Engineer: The target is a peptidase S24/S26A/S26B/S26C domain-containing protein from Weeksellaceae: MIKDKETVFFAKVSGDSLSGIGIFDGNLLVIQKGMLPVENDIIVVFLNDEYYVKKYKPSYKRNSSELKEIRLKSENPAYNDLYADENSEFFYWGLVTSNINIFR

The starting binder is a nanobody, numbered sequentially along its chain: QVQLQESGGGLVQAGGSLRLSCAASGSISSHNDMGWYRQAPGKQREFVAISQIIWPTYAGSVKGRFTISRDNAKNTVYLQMNSLEPEDTAVYYCNVVDGATKYWGQGTQVTVSA

Analyst: All structures and binding effects here are computed predictions, not laboratory measurements.

Engineer: What do D33E in CDR1 and Y58W in CDR2 do?

Analyst: Predicted binding hardly moves, so the starting design remains the incumbent. Both original residues only graze the target. Binder Glu33 forms a salt bridge with target Lys33 and meets Phe91, while the backbone of binder Trp58 hydrogen-bonds to target Glu86 and Asn87. Lost contacts elsewhere, including binder Phe47 against target Phe91, may offset these additions.

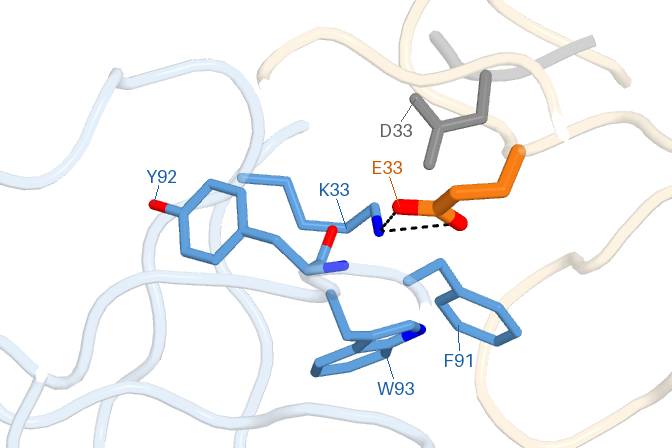
D33E near target Lys33, Phe91 and Tyr92, with the old side chain gray, the new one orange and target residues blue. Here and below, any dashes link polar atoms that lie close in one sampled model; the text counts only contacts that most of the models share.

Engineer: How about I54T with P56L, both in CDR2?

Analyst: A large predicted loss. Binder Ile54 nestles among target Pro37, Ile70, Phe90 and Tyr92, whereas binder Pro56 just brushes target Glu86. Threonine may be too small and polar for that hydrophobic patch, and replacing proline could reshape the loop. The mutant has no reliable placement to check either idea against.

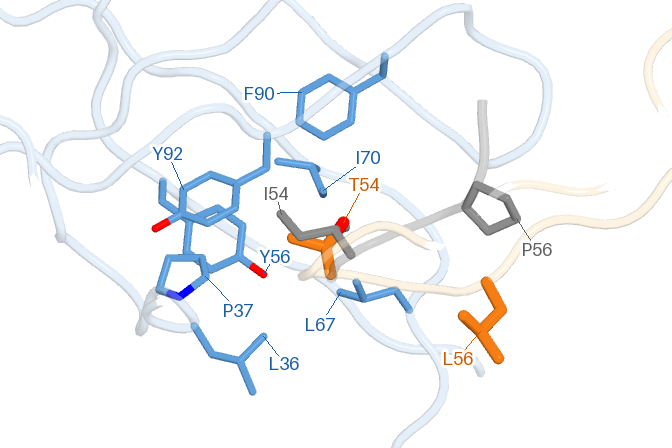
I54T and P56L with target Pro37, Ile70, Phe90 and Tyr92.

Engineer: And two tyrosines in that loop, W55Y and P56Y?

Analyst: The predicted loss is again large. Binder Trp55 spreads across target Leu67, Glu69, Ile70, Ala84, Asp85, Glu86 and Phe90. Tyrosine's smaller ring might cover less of that surface, but the mutant's contacts are uncertain and the proline changes too.

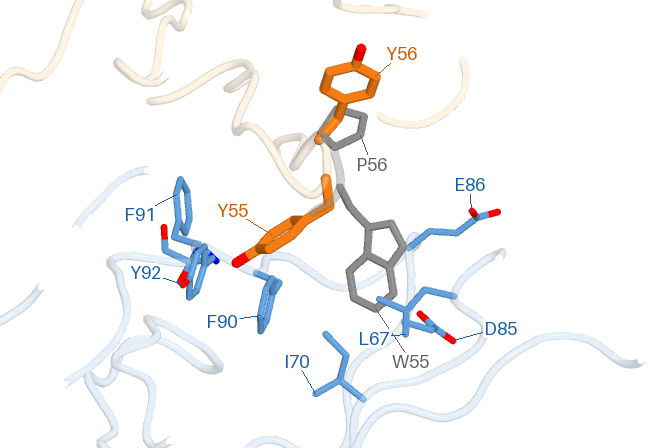
W55Y and P56Y laid onto the incumbent's pose, beside target Leu67, Ile70, Glu86 and Phe90.

Engineer: What happens with H31D in CDR1 and I53D in CDR2?

Analyst: They bring a steep predicted loss, with no dependable bound arrangement. In the incumbent, His31 rests on target Thr7 and Gly34, and Ile53 on target Met35, Leu36 and Tyr92. Burying a carboxylate against those last, largely nonpolar residues could be costly, though this pair cannot separate the substitutions.

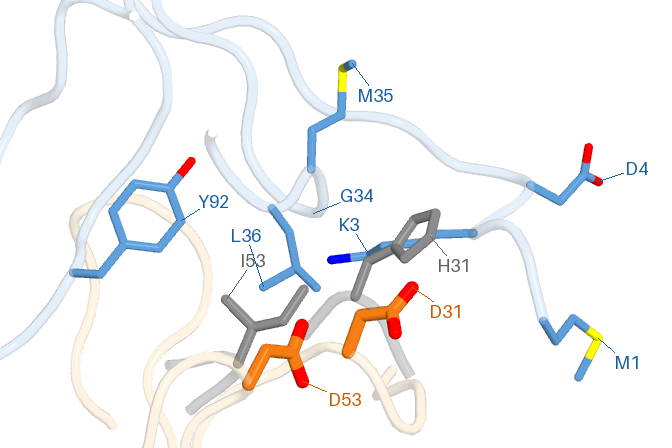
I53D and H31D near target Gly34, Met35, Leu36 and Tyr92.

Engineer: How do T57I and Y58F fare, further along CDR2?

Analyst: Predicted binding suffers a large loss, and the mutant cannot be placed with confidence. Binder Thr57 lies against target Glu89 and Phe90 and hydrogen-bonds to the Phe90 backbone, while binder Tyr58 only skims Glu89. Both substitutions remove a hydroxyl, which may matter beside exposed target backbone.

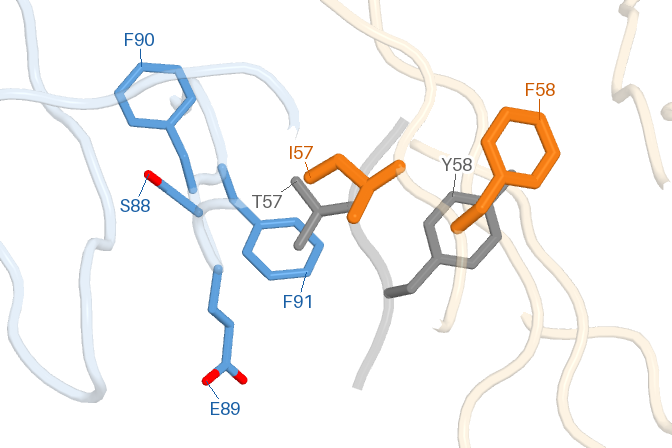
T57I and Y58F beside target Ser88, Glu89, Phe90 and Phe91.

Engineer: What about I50Y and W55A, also in CDR2?

Analyst: Another large predicted loss, leaving the new contacts unknown. Alanine presumably cannot replace the broad coverage of binder Trp55, and tyrosine could crowd the spot where binder Ile50 meets target Phe91.

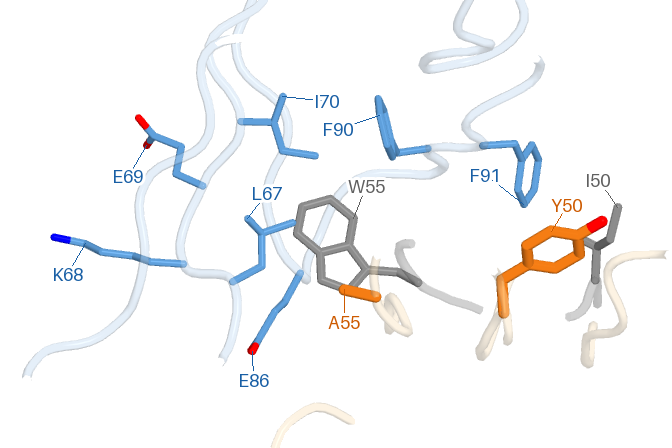
W55A and I50Y with target Leu67, Ile70, Phe90 and Phe91.

Engineer: Suppose W55N comes with T57S.

Analyst: That gives a heavy predicted loss and no trustworthy complex. Serine keeps the hydroxyl of binder Thr57 but drops its methyl group, and asparagine swaps a wide ring for a small amide. Poorer packing around target Ile70 and Phe90 is a plausible cause.

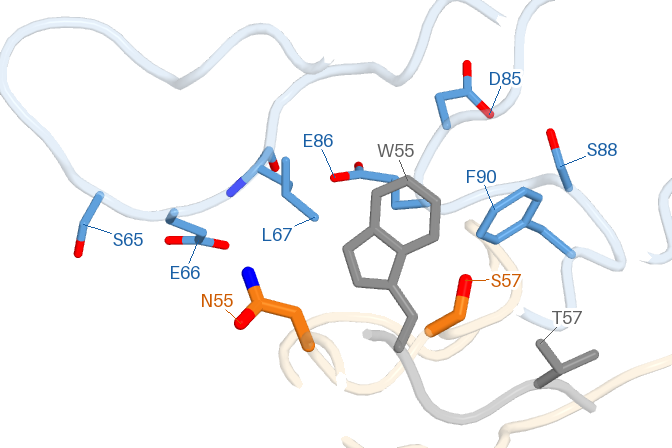
W55N and T57S near target Leu67, Glu86, Ser88 and Phe90.

Engineer: And T57I paired with G99R in CDR3?

Analyst: The predicted loss is large, with the binding geometry unresolved. Binder Gly99 sits at the fringe of target Phe9 and Trp93, where a long, charged arginine may fit poorly. Both T57I mutants fall sharply, which casts suspicion on that substitution without isolating it.

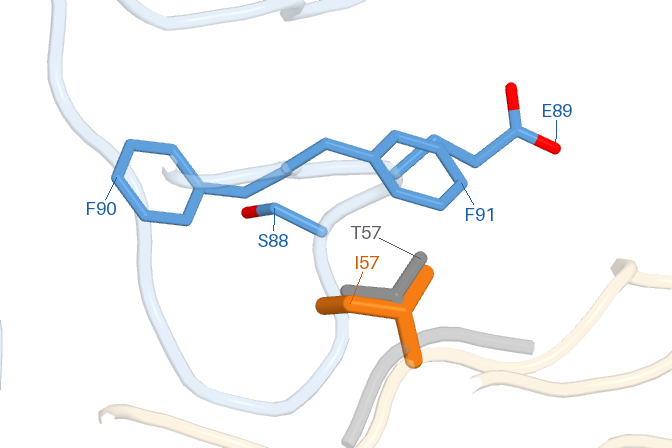
T57I beside target Ser88, Glu89, Phe90 and Phe91.

Engineer: Back in CDR2, what comes of W55R and T57N?

Analyst: A severe predicted loss. Arginine would bring charge to where the binder's tryptophan covers target Leu67 and Ile70, and asparagine could alter the hydrogen bond to target Phe90. Both ideas rest on the old contacts, since no convincing new pose emerges.

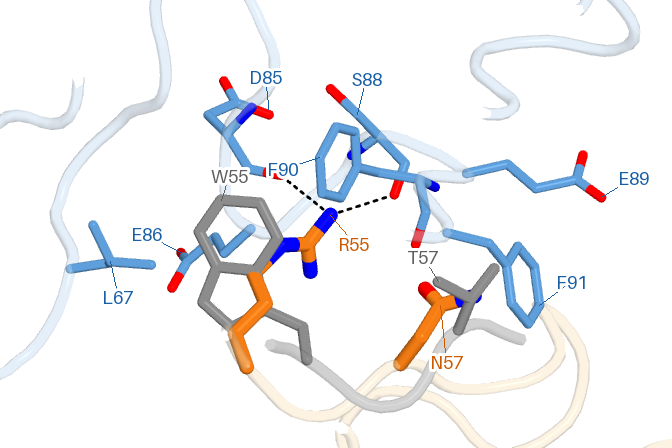
W55R and T57N with target Leu67, Asp85, Glu86 and Phe90.

Engineer: How does I54N do with A59L, at the loop's far end?

Analyst: This mutant also shows a large predicted loss and an uncertain placement. Binder Ala59 has little contact beyond a brush with target Glu89. Asparagine at binder position 54, like threonine earlier, may be too polar for the patch around target Ile70, though the leucine could contribute.

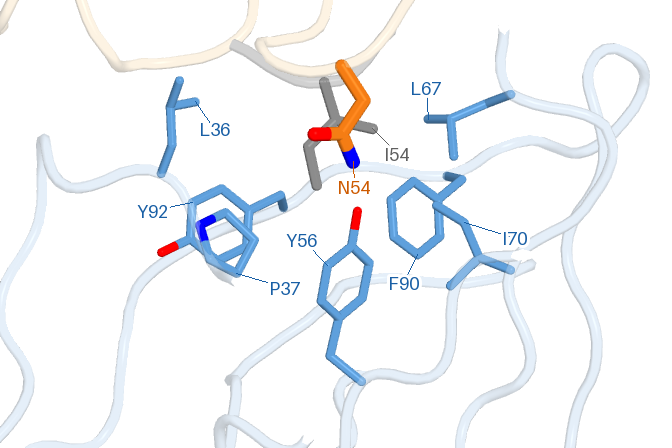
I54N among target Pro37, Ile70, Phe90 and Tyr92.

Engineer: What about two valines, D33V in CDR1 and I53V in CDR2?

Analyst: They yield a predicted gain, and this mutant becomes the incumbent. Where Asp33 scarcely reached target Lys33 and Tyr92, binder Val33 leans on target Phe91. Binder Val53 gives up target Met35 but keeps Leu36 and Tyr92, and framework Tyr37 gains a hydrogen bond to target Glu89. Compact nonpolar side chains seem to suit this surface, but neither substitution can be credited alone.

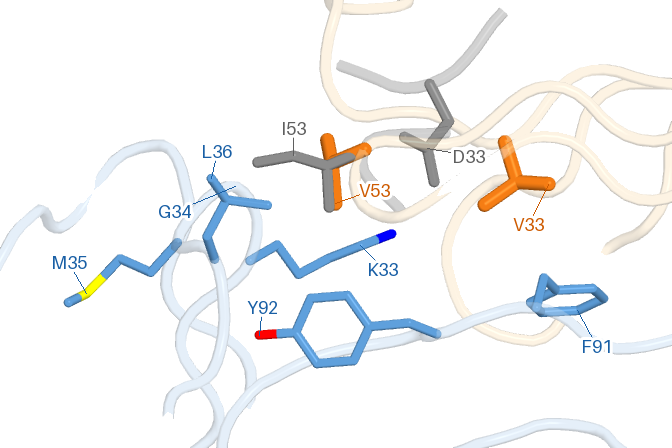
I53V and D33V near target Met35, Leu36, Phe91 and Tyr92.

Engineer: On that background, what do H31D and the CDR3 substitution A100M do?

Analyst: A further predicted gain carries both forward. Binder His31 touched target Gly34; Asp31 keeps that contact, hydrogen-bonds to its backbone and forms a salt bridge with target Lys33. Binder Met100 reaches the rings of target Phe9 and Trp93, where alanine had no steady contact. Either could help. Since Asp31 is acceptable here, its earlier loss more likely reflects the accompanying I53D.

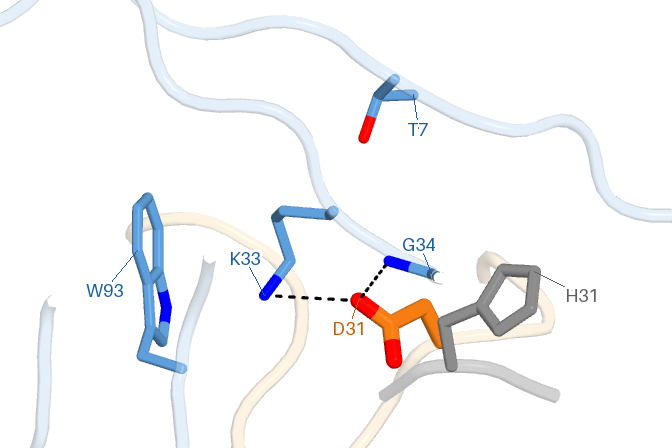
H31D with target Thr7, Lys33, Gly34 and Trp93.

Engineer: How do Q52G and Y58H in CDR2 compare?

Analyst: They give a predicted gain and a new incumbent, though the local contacts do not explain why. Glycine gives up the hydrogen bonds from binder Gln52 to the backbone of target Phe90 and Tyr92. Binder His58 merely retains the backbone bonds that Tyr58 by now makes to target Glu86 and Asn87. Perhaps the loop settles differently, since binder Ile54 adds contact with target Tyr56, and binder Trp55 with target Lys68 and Glu69.

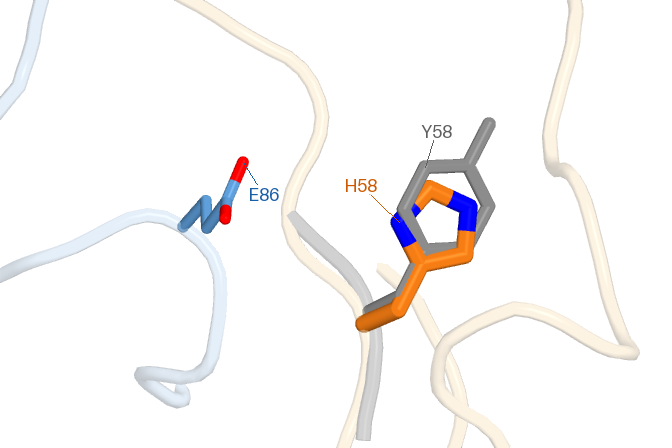
Y58H beside target Glu86.

Engineer: What about I50V in CDR2 with M100P in CDR3?

Analyst: Predicted binding is about level, so the incumbent stays. Binder Val50 keeps target Phe91 but loses Glu89, and binder Pro100 keeps target Phe9 but loses Trp93. The extra reach of the longer side chains appears dispensable here.

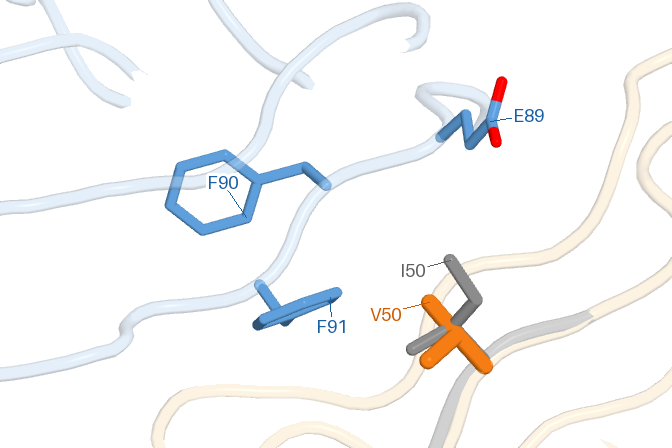
I50V near target Glu89, Phe90 and Phe91.

Engineer: And S30H in CDR1 with M100I?

Analyst: There is no appreciable predicted change, and neither is kept. Binder Ser30 only grazes target Asp4, and histidine finds no lasting partner. Binder Ile100 holds target Phe9 without Trp93, again suggesting some latitude at this position.

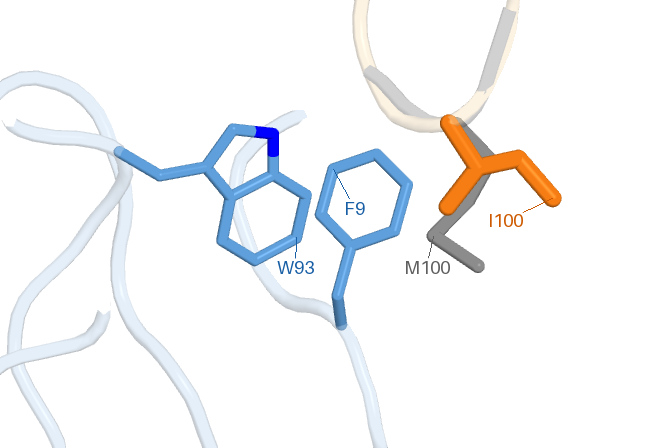
M100I with target Phe9 and Trp93.

Engineer: What does W55F do alongside T57N in CDR2?

Analyst: The pair produces a predicted loss. Binder Phe55 still meets target Leu67, Ile70, Asp85 and Glu86, but no longer Lys68, Glu69 or Ala84. In the incumbent, Thr57 now rests on target Glu86 and hydrogen-bonds to the Ser88 backbone; Asn57 keeps both and adds a bond to the target's Asp85 backbone. That bond may not compensate for the smaller ring, though the effects are not separated.

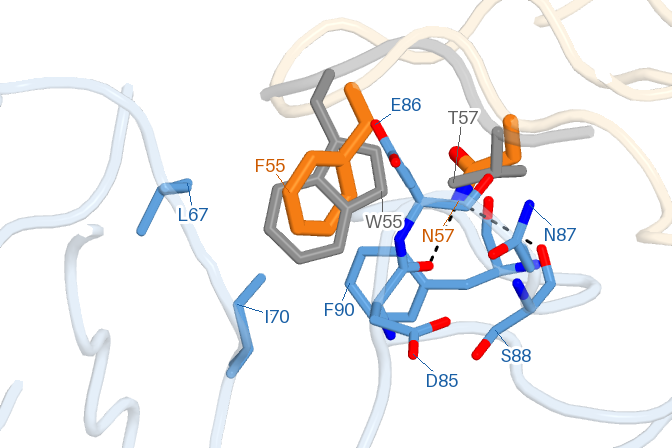
W55F and T57N with target Leu67, Ile70, Asp85, Glu86 and Ser88.

Engineer: How does V33F in CDR1 fare with M100P?

Analyst: It comes out as a predicted loss. Binder Phe33 adds target Trp93 to valine's contact with Phe91, but binder Pro100 now only skims target Phe9 and Trp93, and binder Ile54 loses target Tyr56. Proline was tolerated alongside I50V, so the bulky ring, alone or together with proline, may disturb the fit.

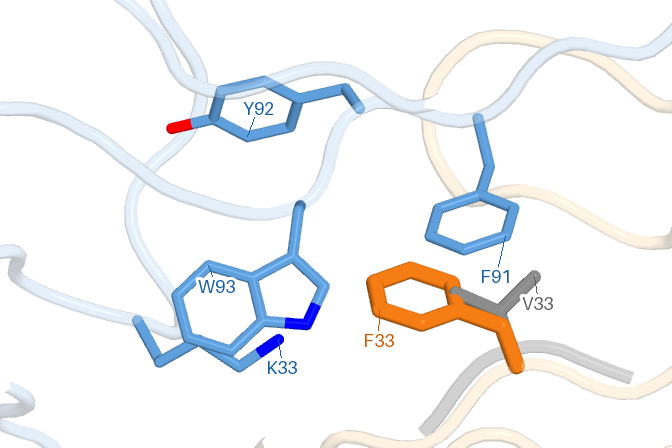
V33F near target Lys33, Phe91, Tyr92 and Trp93.

Engineer: What about S30F in CDR1 and G52S in CDR2?

Analyst: The prediction is essentially a tie, and the incumbent stands. Binder Phe30 trades serine's faint touch on target Asp4 for no stable contact. Unlike glycine, binder Ser52 sits against target Phe91 and hydrogen-bonds to the Tyr92 backbone, yet these additions bring no evident benefit.

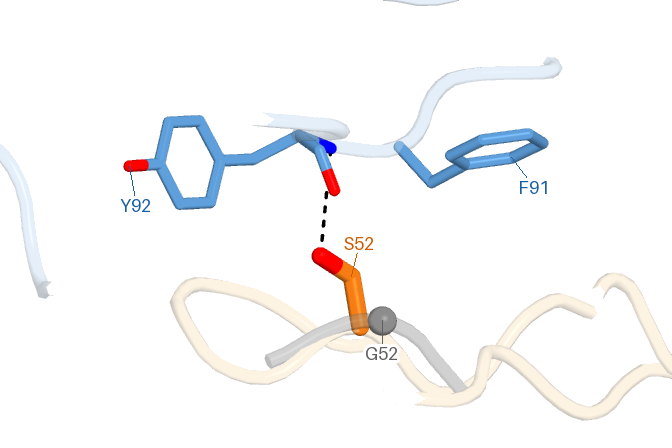
G52S beside target Phe91 and Tyr92.

Engineer: Which design is best overall?

Analyst: The one carrying H31D, D33V, Q52G, I53V, Y58H and A100M, a large predicted gain over the start, with moderate confidence in its interface: QVQLQESGGGLVQAGGSLRLSCAASGSISSDNVMGWYRQAPGKQREFVAISGVIWPTHAGSVKGRFTISRDNAKNTVYLQMNSLEPEDTAVYYCNVVDGMTKYWGQGTQVTVSA

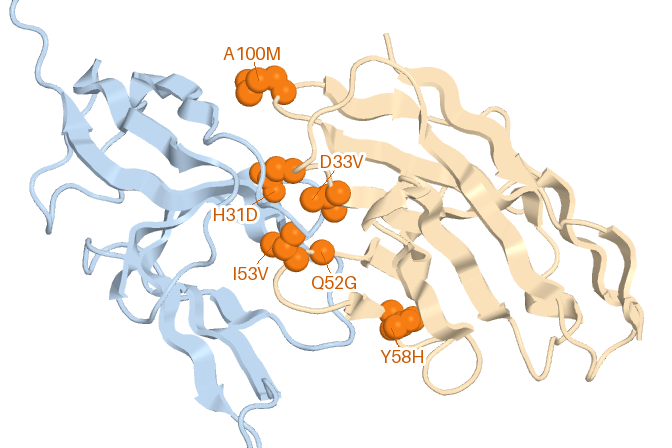
The final complex, with the target pale blue, the binder pale orange and side chains that differ from the start as orange spheres.

Engineer: So what does this target want from a binder?

Analyst: The predictions favor a hydrophobic CDR2 core: a compact aliphatic residue at 53 against target Leu36 and Tyr92, isoleucine at 54 against target Pro37, Tyr56 and Ile70, and tryptophan at 55 spanning the target surface around Leu67 and Glu86. Beside it, they favor threonine at 57, hydrogen-bonded to target backbone, with a small residue at 52 and backbone hydrogen bonds from 58.

Around that core, the preferred binder has aspartate at 31 facing target Lys33, modest nonpolar side chains at 33 and 50 on target Phe91, and a nonpolar residue at 100 reaching target Phe9. Binder position 30 seems to matter little.

Because the substitutions come in pairs, each preference is an inference. With that caveat, the predictions argue against charge at binder position 53, polar residues at 54, any of the tried replacements for Trp55, isoleucine at 57 and a bulky ring at 33.